# Side-chain changes in a minibinder against a BREX system ATP-binding protein

A phenylalanine stood out at the binding site of the target, a BREX system ATP-binding domain-containing protein from Actinomycetes: three helices of an 89-residue minibinder converged on this one residue. All structures and effects on binding described here were computed by prediction, not measured in a laboratory.

Target sequence: MIASPLPDLVGRQRECAALDALLAGLSEGGSSTLVVRGEAGMGKSVLLEYAAAQASRVKVTWAHGIEADMELPYASLHQVCTPFLGELELDELPEPQRDALRVAFGIAAGDPPDRFLVGLAVLTLLTRASETRPVLVLVDDAQWLDQASLQTLEFVARRLLAEPVAMAFAVRDPEGGTALNGLPTLRLEGLTPPRRDSS

Starting binder sequence: DDDDDDDGFFGDNEDALDDFIDILREFRKELQKNPDNAEKIKKKYLAKLKKLRKEEEKNAGAKEISEIFKMIVSALVKLFERKRRRRRR

Structure prediction before any mutation:
Amino acid sequence: MIASPLPDLVGRQRECAALDALLAGLSEGGSSTLVVRGEAGMGKSVLLEYAAAQASRVKVTWAHGIEADMELPYASLHQVCTPFLGELELDELPEPQRDALRVAFGIAAGDPPDRFLVGLAVLTLLTRASETRPVLVLVDDAQWLDQASLQTLEFVARRLLAEPVAMAFAVRDPEGGTALNGLPTLRLEGLTPPRRDSS
Amino acid sequence: DDDDDDDGFFGDNEDALDDFIDILREFRKELQKNPDNAEKIKKKYLAKLKKLRKEEEKNAGAKEISEIFKMIVSALVKLFERKRRRRRR
């Protein structure tokens, strides 16, 4: 029961290098996305924690998929956006986007929001947040995202441009199915025993 | 009013957004290749965005198209200003 340095990454040098590249791109003012996939117990959460720990001078926001919340539209998206939902930030959004987002997150009452406007609102919100500090979005247990959040986060991830926003998702397979398949993917496999060359 | 069963979560506006984003990506690429022509490139691509806006607004979704246009033009201006500042250094 030796406490490892956070996290236990012996044998994960290639995977850590992929996350280092994601963060290097962020520091250069660009955007990128990475999906970390694997079976239960392969260390996906630990790799996301590694990325958070390596992120210097970066605003980090998390969502954690929770199976019980899968039927709550936009619950996980709300988690991602929470650090950016101050009154001033919302007021700076264009009115159609602000209104859609406020209904989506239960801040205002109304008819179900326009799904496209919710997606635009999140893209705008993260882009504006990144103007002061690069943004890293980390989504753990993405197989348990509610469908509205999953679709919206994938929508945003595919449409990041030169703004310093990076996104990393951890997906447990096989439960994740086809979720996030269109995004750059790193698949974790079992570690090769023999060499204990930690860096 | 035919509301086709929309297989996409975001509807037809997703395709419109992607068309605007493609123009922005071309702008970025051309600006990188020809930085000395930056003003001419900006003018060319703003005209392309304005033309696409008019075409897309004819098809419906004018509110959403207006939001897309504002977002993309803002991004274009930021990329243009970033390139100008780097040249002045």

That residue, target Phe116, was met by binder Phe10 from helix 1, Asn13 and Leu17 from helix 2, and Glu64 and Ile68 from helix 4. It belonged to a nonpolar target surface that included Leu117, Leu120, Leu123, Phe155 and Leu161. Among the polar contacts, binder Glu14 and Asp18 formed salt bridges with target Arg159, binder Lys78 paired with target Glu131, and binder Glu67 hydrogen-bonded to target Gln97.

Each mutant carried three binder mutations and was compared with the baseline, the best design up to that point. No mutation was tested alone, so explanations involving a single residue are inferences.

(1) For Phe9Ile, Phe10Val and Arg28Phe, predicted affinity fell far below the baseline. The two binder rings had together covered target Arg115, Phe116, Ala148, Gln151 and Phe155, whereas Arg28 had only grazed the target. The mutant could not be placed reliably, so its contacts were unknown, but smaller branched side chains probably could not replace that aromatic surface.

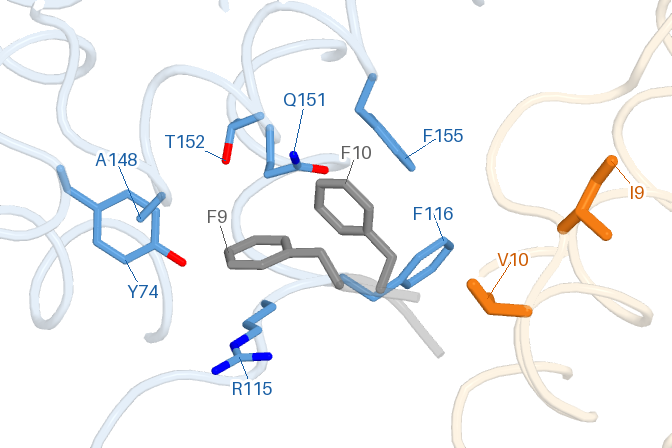
Phe9Ile and Phe10Val laid onto the baseline pose near target Arg115, Phe116 and Phe155, with old side chains gray, new ones orange and target residues blue. These views use one predicted model apiece and draw its polar contacts as dashes; the description keeps to bonds found in a majority of the models.

(2) In the modelled complex, the Phe10Leu, Arg25Glu and Glu67Ala mutant bound far less favorably than the baseline. Again no dependable binding arrangement emerged. Leucine lacked the ring that had met target Phe116 and Phe155, and the alanine side chain could not hydrogen-bond to target Gln97. Either loss may have mattered, as may the charge reversal at binder position 25.

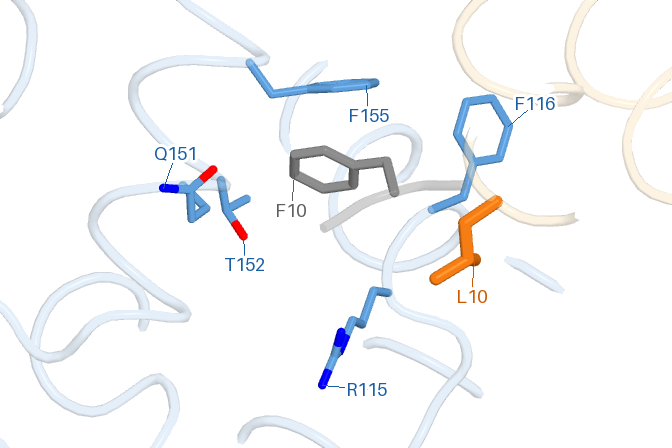
Phe10Leu laid onto the baseline pose, beside target Phe116, Gln151 and Phe155.

(3) With Asp18Glu, Ile21Lys and Leu79Ile in place, the binder was expected to bind far worse. Binder Ile21 had rested against target Arg159 and Leu161, so lysine would have brought a positive charge to a partly nonpolar, already positive spot. This explanation remained tentative because the mutant's position on the target was uncertain.

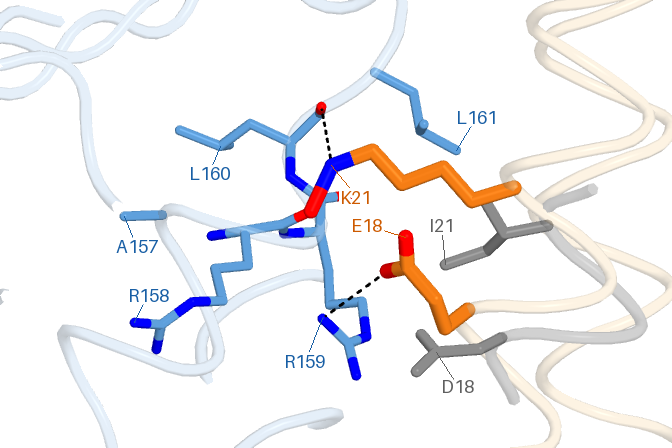
Ile21Lys and Asp18Glu near target Arg158, Arg159 and Leu161.

(4) For Asp5Arg, Glu14Ala and Met71Tyr, predicted affinity improved greatly. Binder Tyr71 kept methionine's contacts with target Leu120 and Leu123, reached Thr124 and hydrogen-bonded to Glu163. A ring tipped with a hydroxyl seemed well suited to this nonpolar patch with its acidic edge. The gain came although Ala14 gave up a salt bridge to target Arg159 and Arg5 made no steady contact. All three mutations were carried forward as the new baseline.

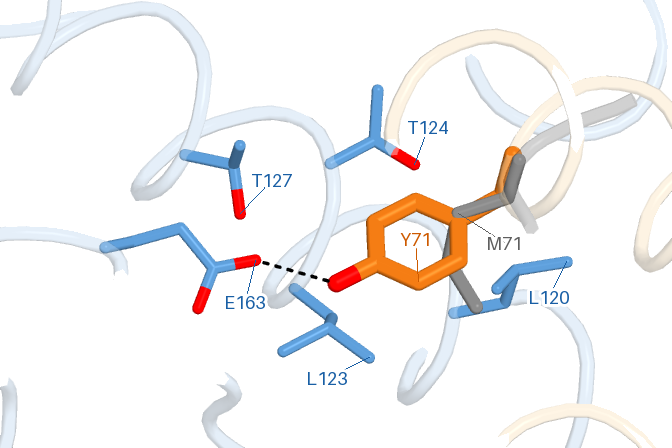
Met71Tyr among target Leu120, Leu123, Thr124 and Glu163.

(5) In the model, the Asn13Leu, Glu67Asp and Arg82Leu mutant bound much less favorably than this baseline. Binder Asp67 kept its charge but, being one methylene shorter, lost the hydrogen bond to target Gln97. Leu82 forfeited another, to the backbone of target Ala162, while Leu13 still touched target Phe116. The two missing bonds were a likely cause.

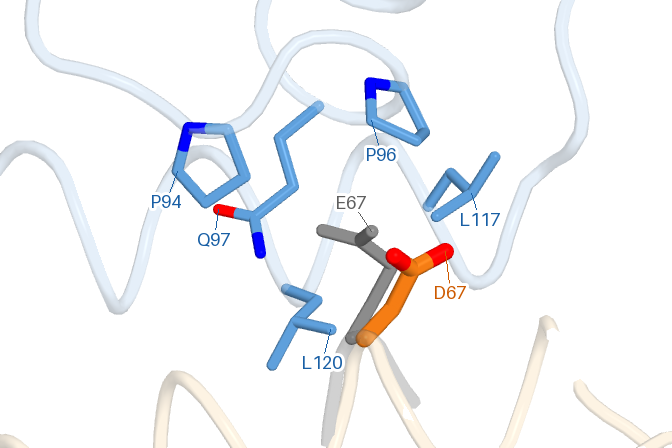
Glu67Asp beside target Pro96, Gln97 and Leu117.

(6) With Asn13Ala, Asp18Glu and Ile68Val, the binder was predicted to bind far worse. Both smaller side chains still met target Phe116, and Glu18 kept the salt bridge to target Arg159, although packing against target Pro94 and Glu131 lapsed elsewhere. A looser fit around Phe116 was possible, but the contacts did not explain so large a decline.

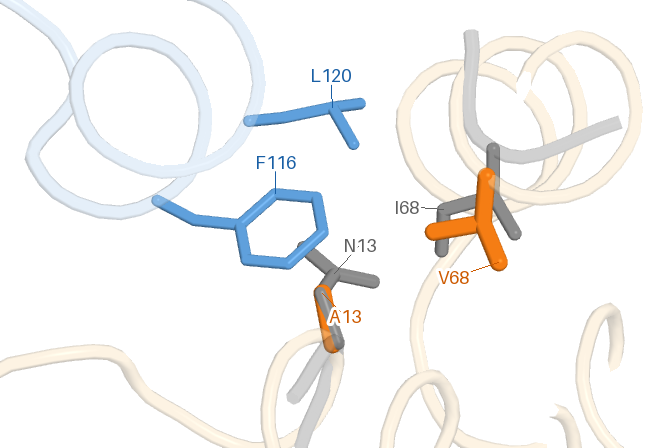
Ile68Val and Asn13Ala with target Phe116 and Leu120.

(7) For Leu17Phe, Glu67Gln and Tyr71Val, computed affinity diminished. Binder Phe17 added contacts with target Leu120 and Leu123, and Gln67 preserved the bond to target Gln97. Val71, however, only brushed the patch that tyrosine had filled and could not bond to target Glu163, a loss that apparently outweighed any benefit of the added packing.

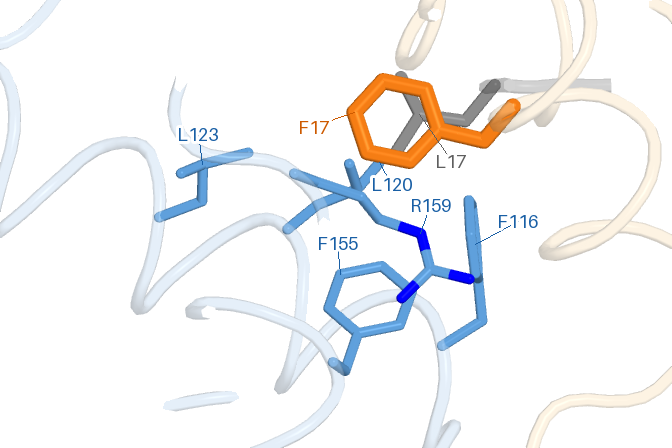
Leu17Phe among target Phe116, Leu120, Leu123 and Phe155.

(8) As modelled, the Phe9Leu, Phe10Leu and Asp18Glu mutant bound far less favorably. Binder Leu9 exchanged target Ala148 for Phe155, while Leu10 made no lasting contact at all. Since Glu18 still paired with target Arg159, the result pointed to the loss of the helix 1 rings, in agreement with the first two mutants.

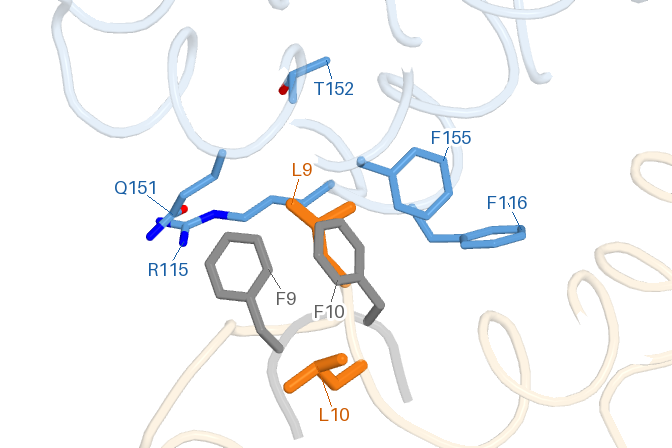
Phe9Leu and Phe10Leu near target Arg115, Gln151 and Phe155, with the old binder laid onto the new pose.

(9) With Leu17Trp, Glu64Lys and Lys70Leu in place, much weaker binding was expected. Binder Lys64 turned a like-charge encounter with target Asp114 into a salt bridge, but Leu70 lost target Pro94. Trp17 gained target Leu120 and Leu123 at the expense of Phe155, and nearby binder Ile21 left target Arg159. The bulky indole may have disturbed the seating of helix 2.

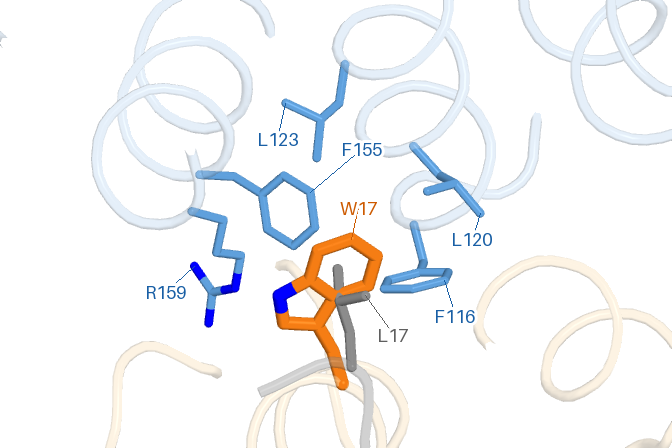
Leu17Trp among target Phe116, Leu120, Phe155 and Arg159.

(10) For Phe9Tyr, Asp18Asn and Ala75Leu, predicted affinity was roughly retained, and the baseline stood. Binder Tyr9 kept target Arg115 and Gln151 but not Ala148, Asn18 held target Arg159 through a hydrogen bond instead of a salt bridge, and Leu75 reached target Glu163. Another ring at position 9 and a neutral amide at 18 thus appeared tolerable, unless the new contact masked their cost.

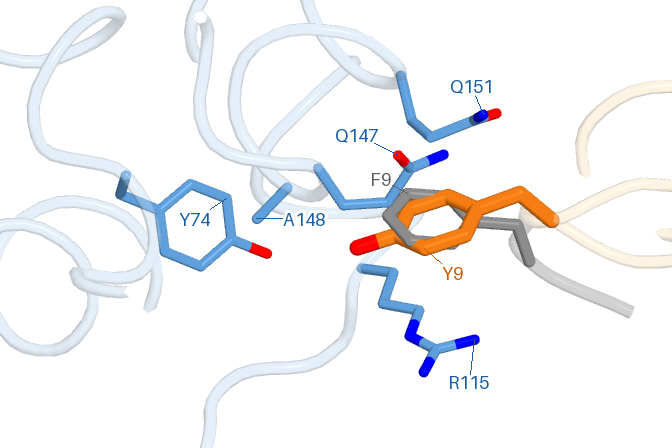
Phe9Tyr beside target Arg115, Ala148 and Gln151.

(11) In the computed complex, the Leu17Val, Glu67Phe and Arg82Val mutant bound far less favorably. Every changed position lost something: Val17 no longer reached target Phe155, Phe67 gave up target Leu117 and the bond to Gln97, and Val82 lost the backbone bond to target Ala162. Other helix 4 contacts also lapsed, suggesting cumulative damage.

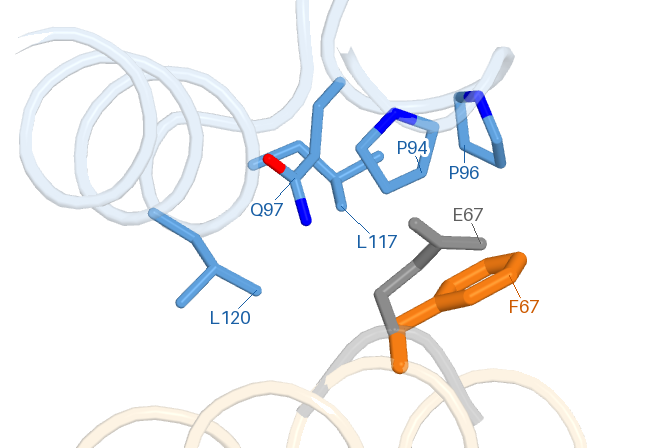
Glu67Phe near target Pro96, Gln97 and Leu117.

(12) With Gln32Lys, Ile65Val and Glu67Gln, the binder was expected to bind about as well as the baseline, which was kept. Binder positions 32 and 65 had no steady target contact before or after. Gln67 reproduced glutamate's packing and its bond to target Gln97, implying that reach and hydrogen bonding mattered more than charge, although a new salt bridge between binder Asp4 and target Arg158 may have helped.

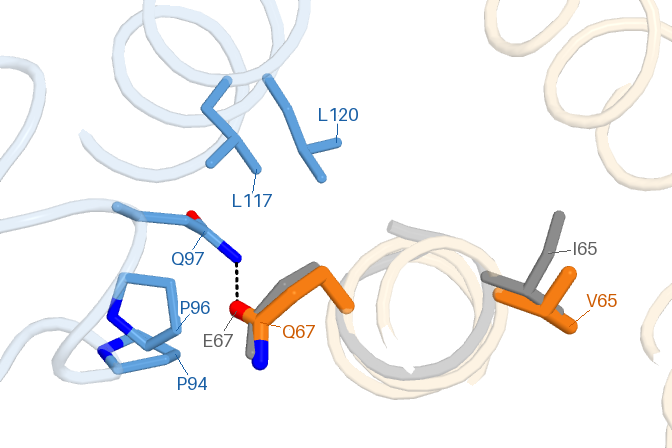
Glu67Gln and Ile65Val, shown with target Pro96, Gln97 and Leu117.

(13) For Leu17Val, Leu24Phe and Lys78His, predicted affinity declined. Binder Val17 again fell short of target Phe155, and His78, shorter than lysine and mostly uncharged, lost the salt bridge to target Glu131. Phe24 added target Ala162 to its contact with Leu161, but this seemed insufficient to compensate.

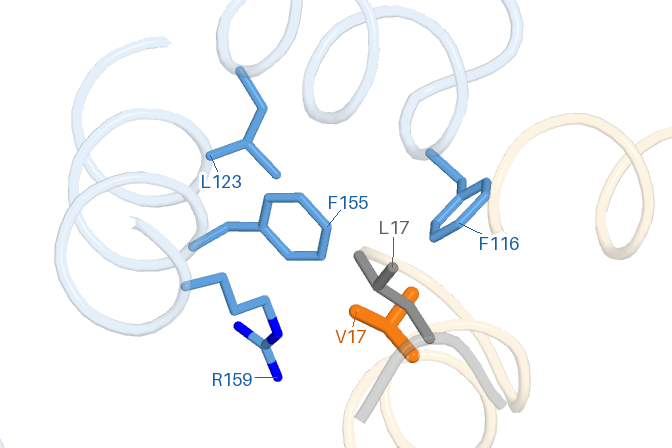
Leu17Val with target Phe116, Phe155 and Arg159.

(14) In the model, the Phe9Tyr, Asp18Tyr and Tyr71Val mutant bound less favorably. Binder Val71 retained only target Leu120, and Tyr18 lay against target Arg159 without pairing with its charge. Binder Arg82 also lost its bond to target Ala162. Because Phe9Tyr had appeared in a neutral mutant, the other two mutations were the likelier causes.

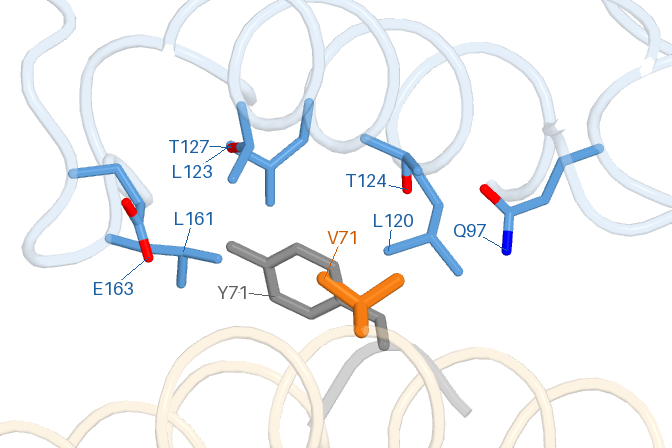
Tyr71Val among target Leu120, Leu123, Thr124 and Glu163.

(15) With Phe9Lys, Glu64Arg and Glu67Phe in place, binding was predicted to be far worse. Binder Lys9 merely skimmed target Arg115 and Gln151, perhaps repelled by the arginine, and Phe67 again lost target Gln97 and Leu117. Arg64 formed a salt bridge with target Asp114, but as in mutant 9, that pairing did not rescue the design.

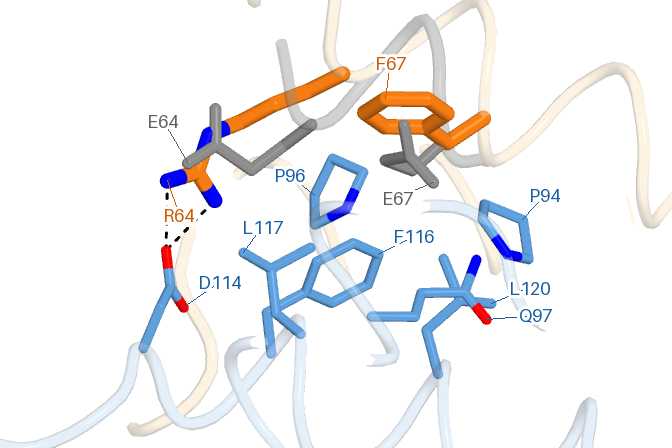
Glu67Phe and Glu64Arg near target Pro96, Gln97 and Asp114.

(16) For Asp6Glu, Arg25Lys and Lys78Arg, computed affinity improved. Binder Glu6 formed a salt bridge with target Arg159, whereas the shorter aspartate had lacked a steady partner. Arg78 left target Glu131 to lie against Thr127 and pair with Glu163, and Lys25 stayed on target Leu161. Binder Asp4 also gained a backbone hydrogen bond to target Gln151, and Phe10 regained the contact with target Phe116 lost in mutant 4. The new charge pairs plausibly contributed, and all three mutations entered the baseline.

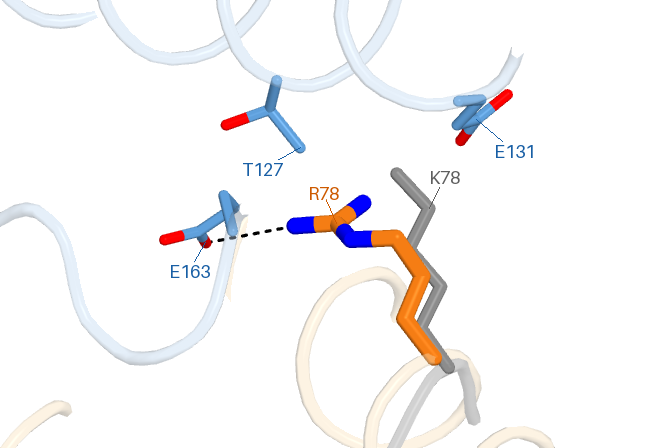
Lys78Arg beside target Thr127, Glu131 and Glu163.

(17) In the modelled complex, the Asp2Asn, Asn13Tyr and Glu67Asn mutant bound far less favorably than the updated baseline. Binder position 2 stayed out of steady contact, and Tyr13 still met target Phe116. Asn67, like aspartate before it, appeared too short to bond to target Gln97. Hydrogen bonds from binder Asp4 to target Gln151 and from binder Arg28 to target Leu161 also disappeared.

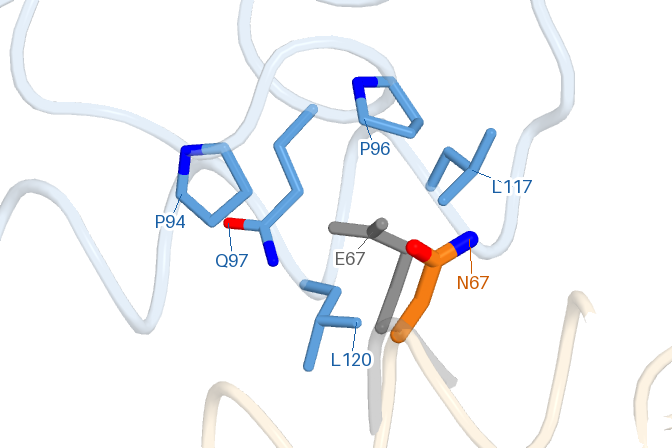
Glu67Asn with target Pro96, Gln97 and Leu117.

The best design overall was mutant 16, which combined Asp5Arg, Glu14Ala and Met71Tyr with Asp6Glu, Arg25Lys and Lys78Arg. It was predicted to bind far better than the starting binder, and its interface was modelled with confidence.

Final binder sequence: DDDDREDGFFGDNADALDDFIDILKEFRKELQKNPDNAEKIKKKYLAKLKKLRKEEEKNAGAKEISEIFKYIVSALVRLFERKRRRRRR

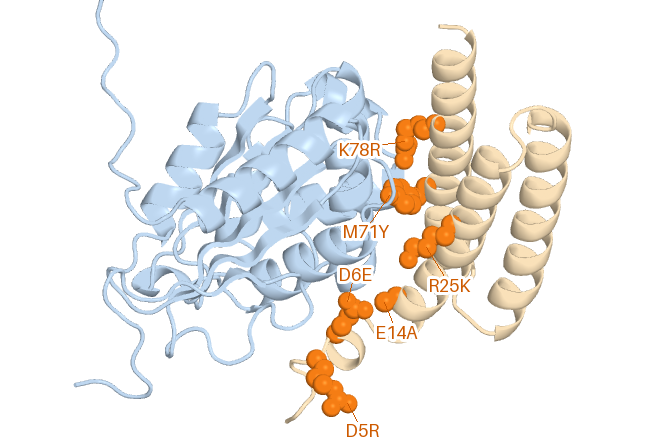
The whole final complex, with the target pale blue, the binder pale orange and side chains that differ from the start as orange spheres.

Taken together, the predictions favored an aromatic and aliphatic center. Binder Phe9 and Phe10 covered target Arg115, Gln151 and Phe155, with tyrosine apparently acceptable at position 9, while binder Phe10, Asn13, Leu17 and Ile68 surrounded target Phe116. At binder position 71 they favored tyrosine, which spanned target Leu120 and Leu123 and bonded to Glu163. Around this center they favored polar side chains with sufficient reach: glutamate or glutamine at 67 for target Gln97, acids at 6 and 18 for target Arg159 (asparagine seemed tolerable at 18), arginine at 78 for target Glu163, and arginine at 82 for the target backbone.

The disfavored designs included those with a nonaromatic residue at binder position 9 or 10, valine at 71, valine or a ring at 17, lysine at 21, or a short or nonpolar side chain at 67. Every mutant that replaced binder Asn13 also fared poorly, and a salt bridge from position 64 never offset losses elsewhere. Since each change was assessed alongside others, the preferences seen repeatedly, at positions 9, 10, 67 and 71, were the best supported.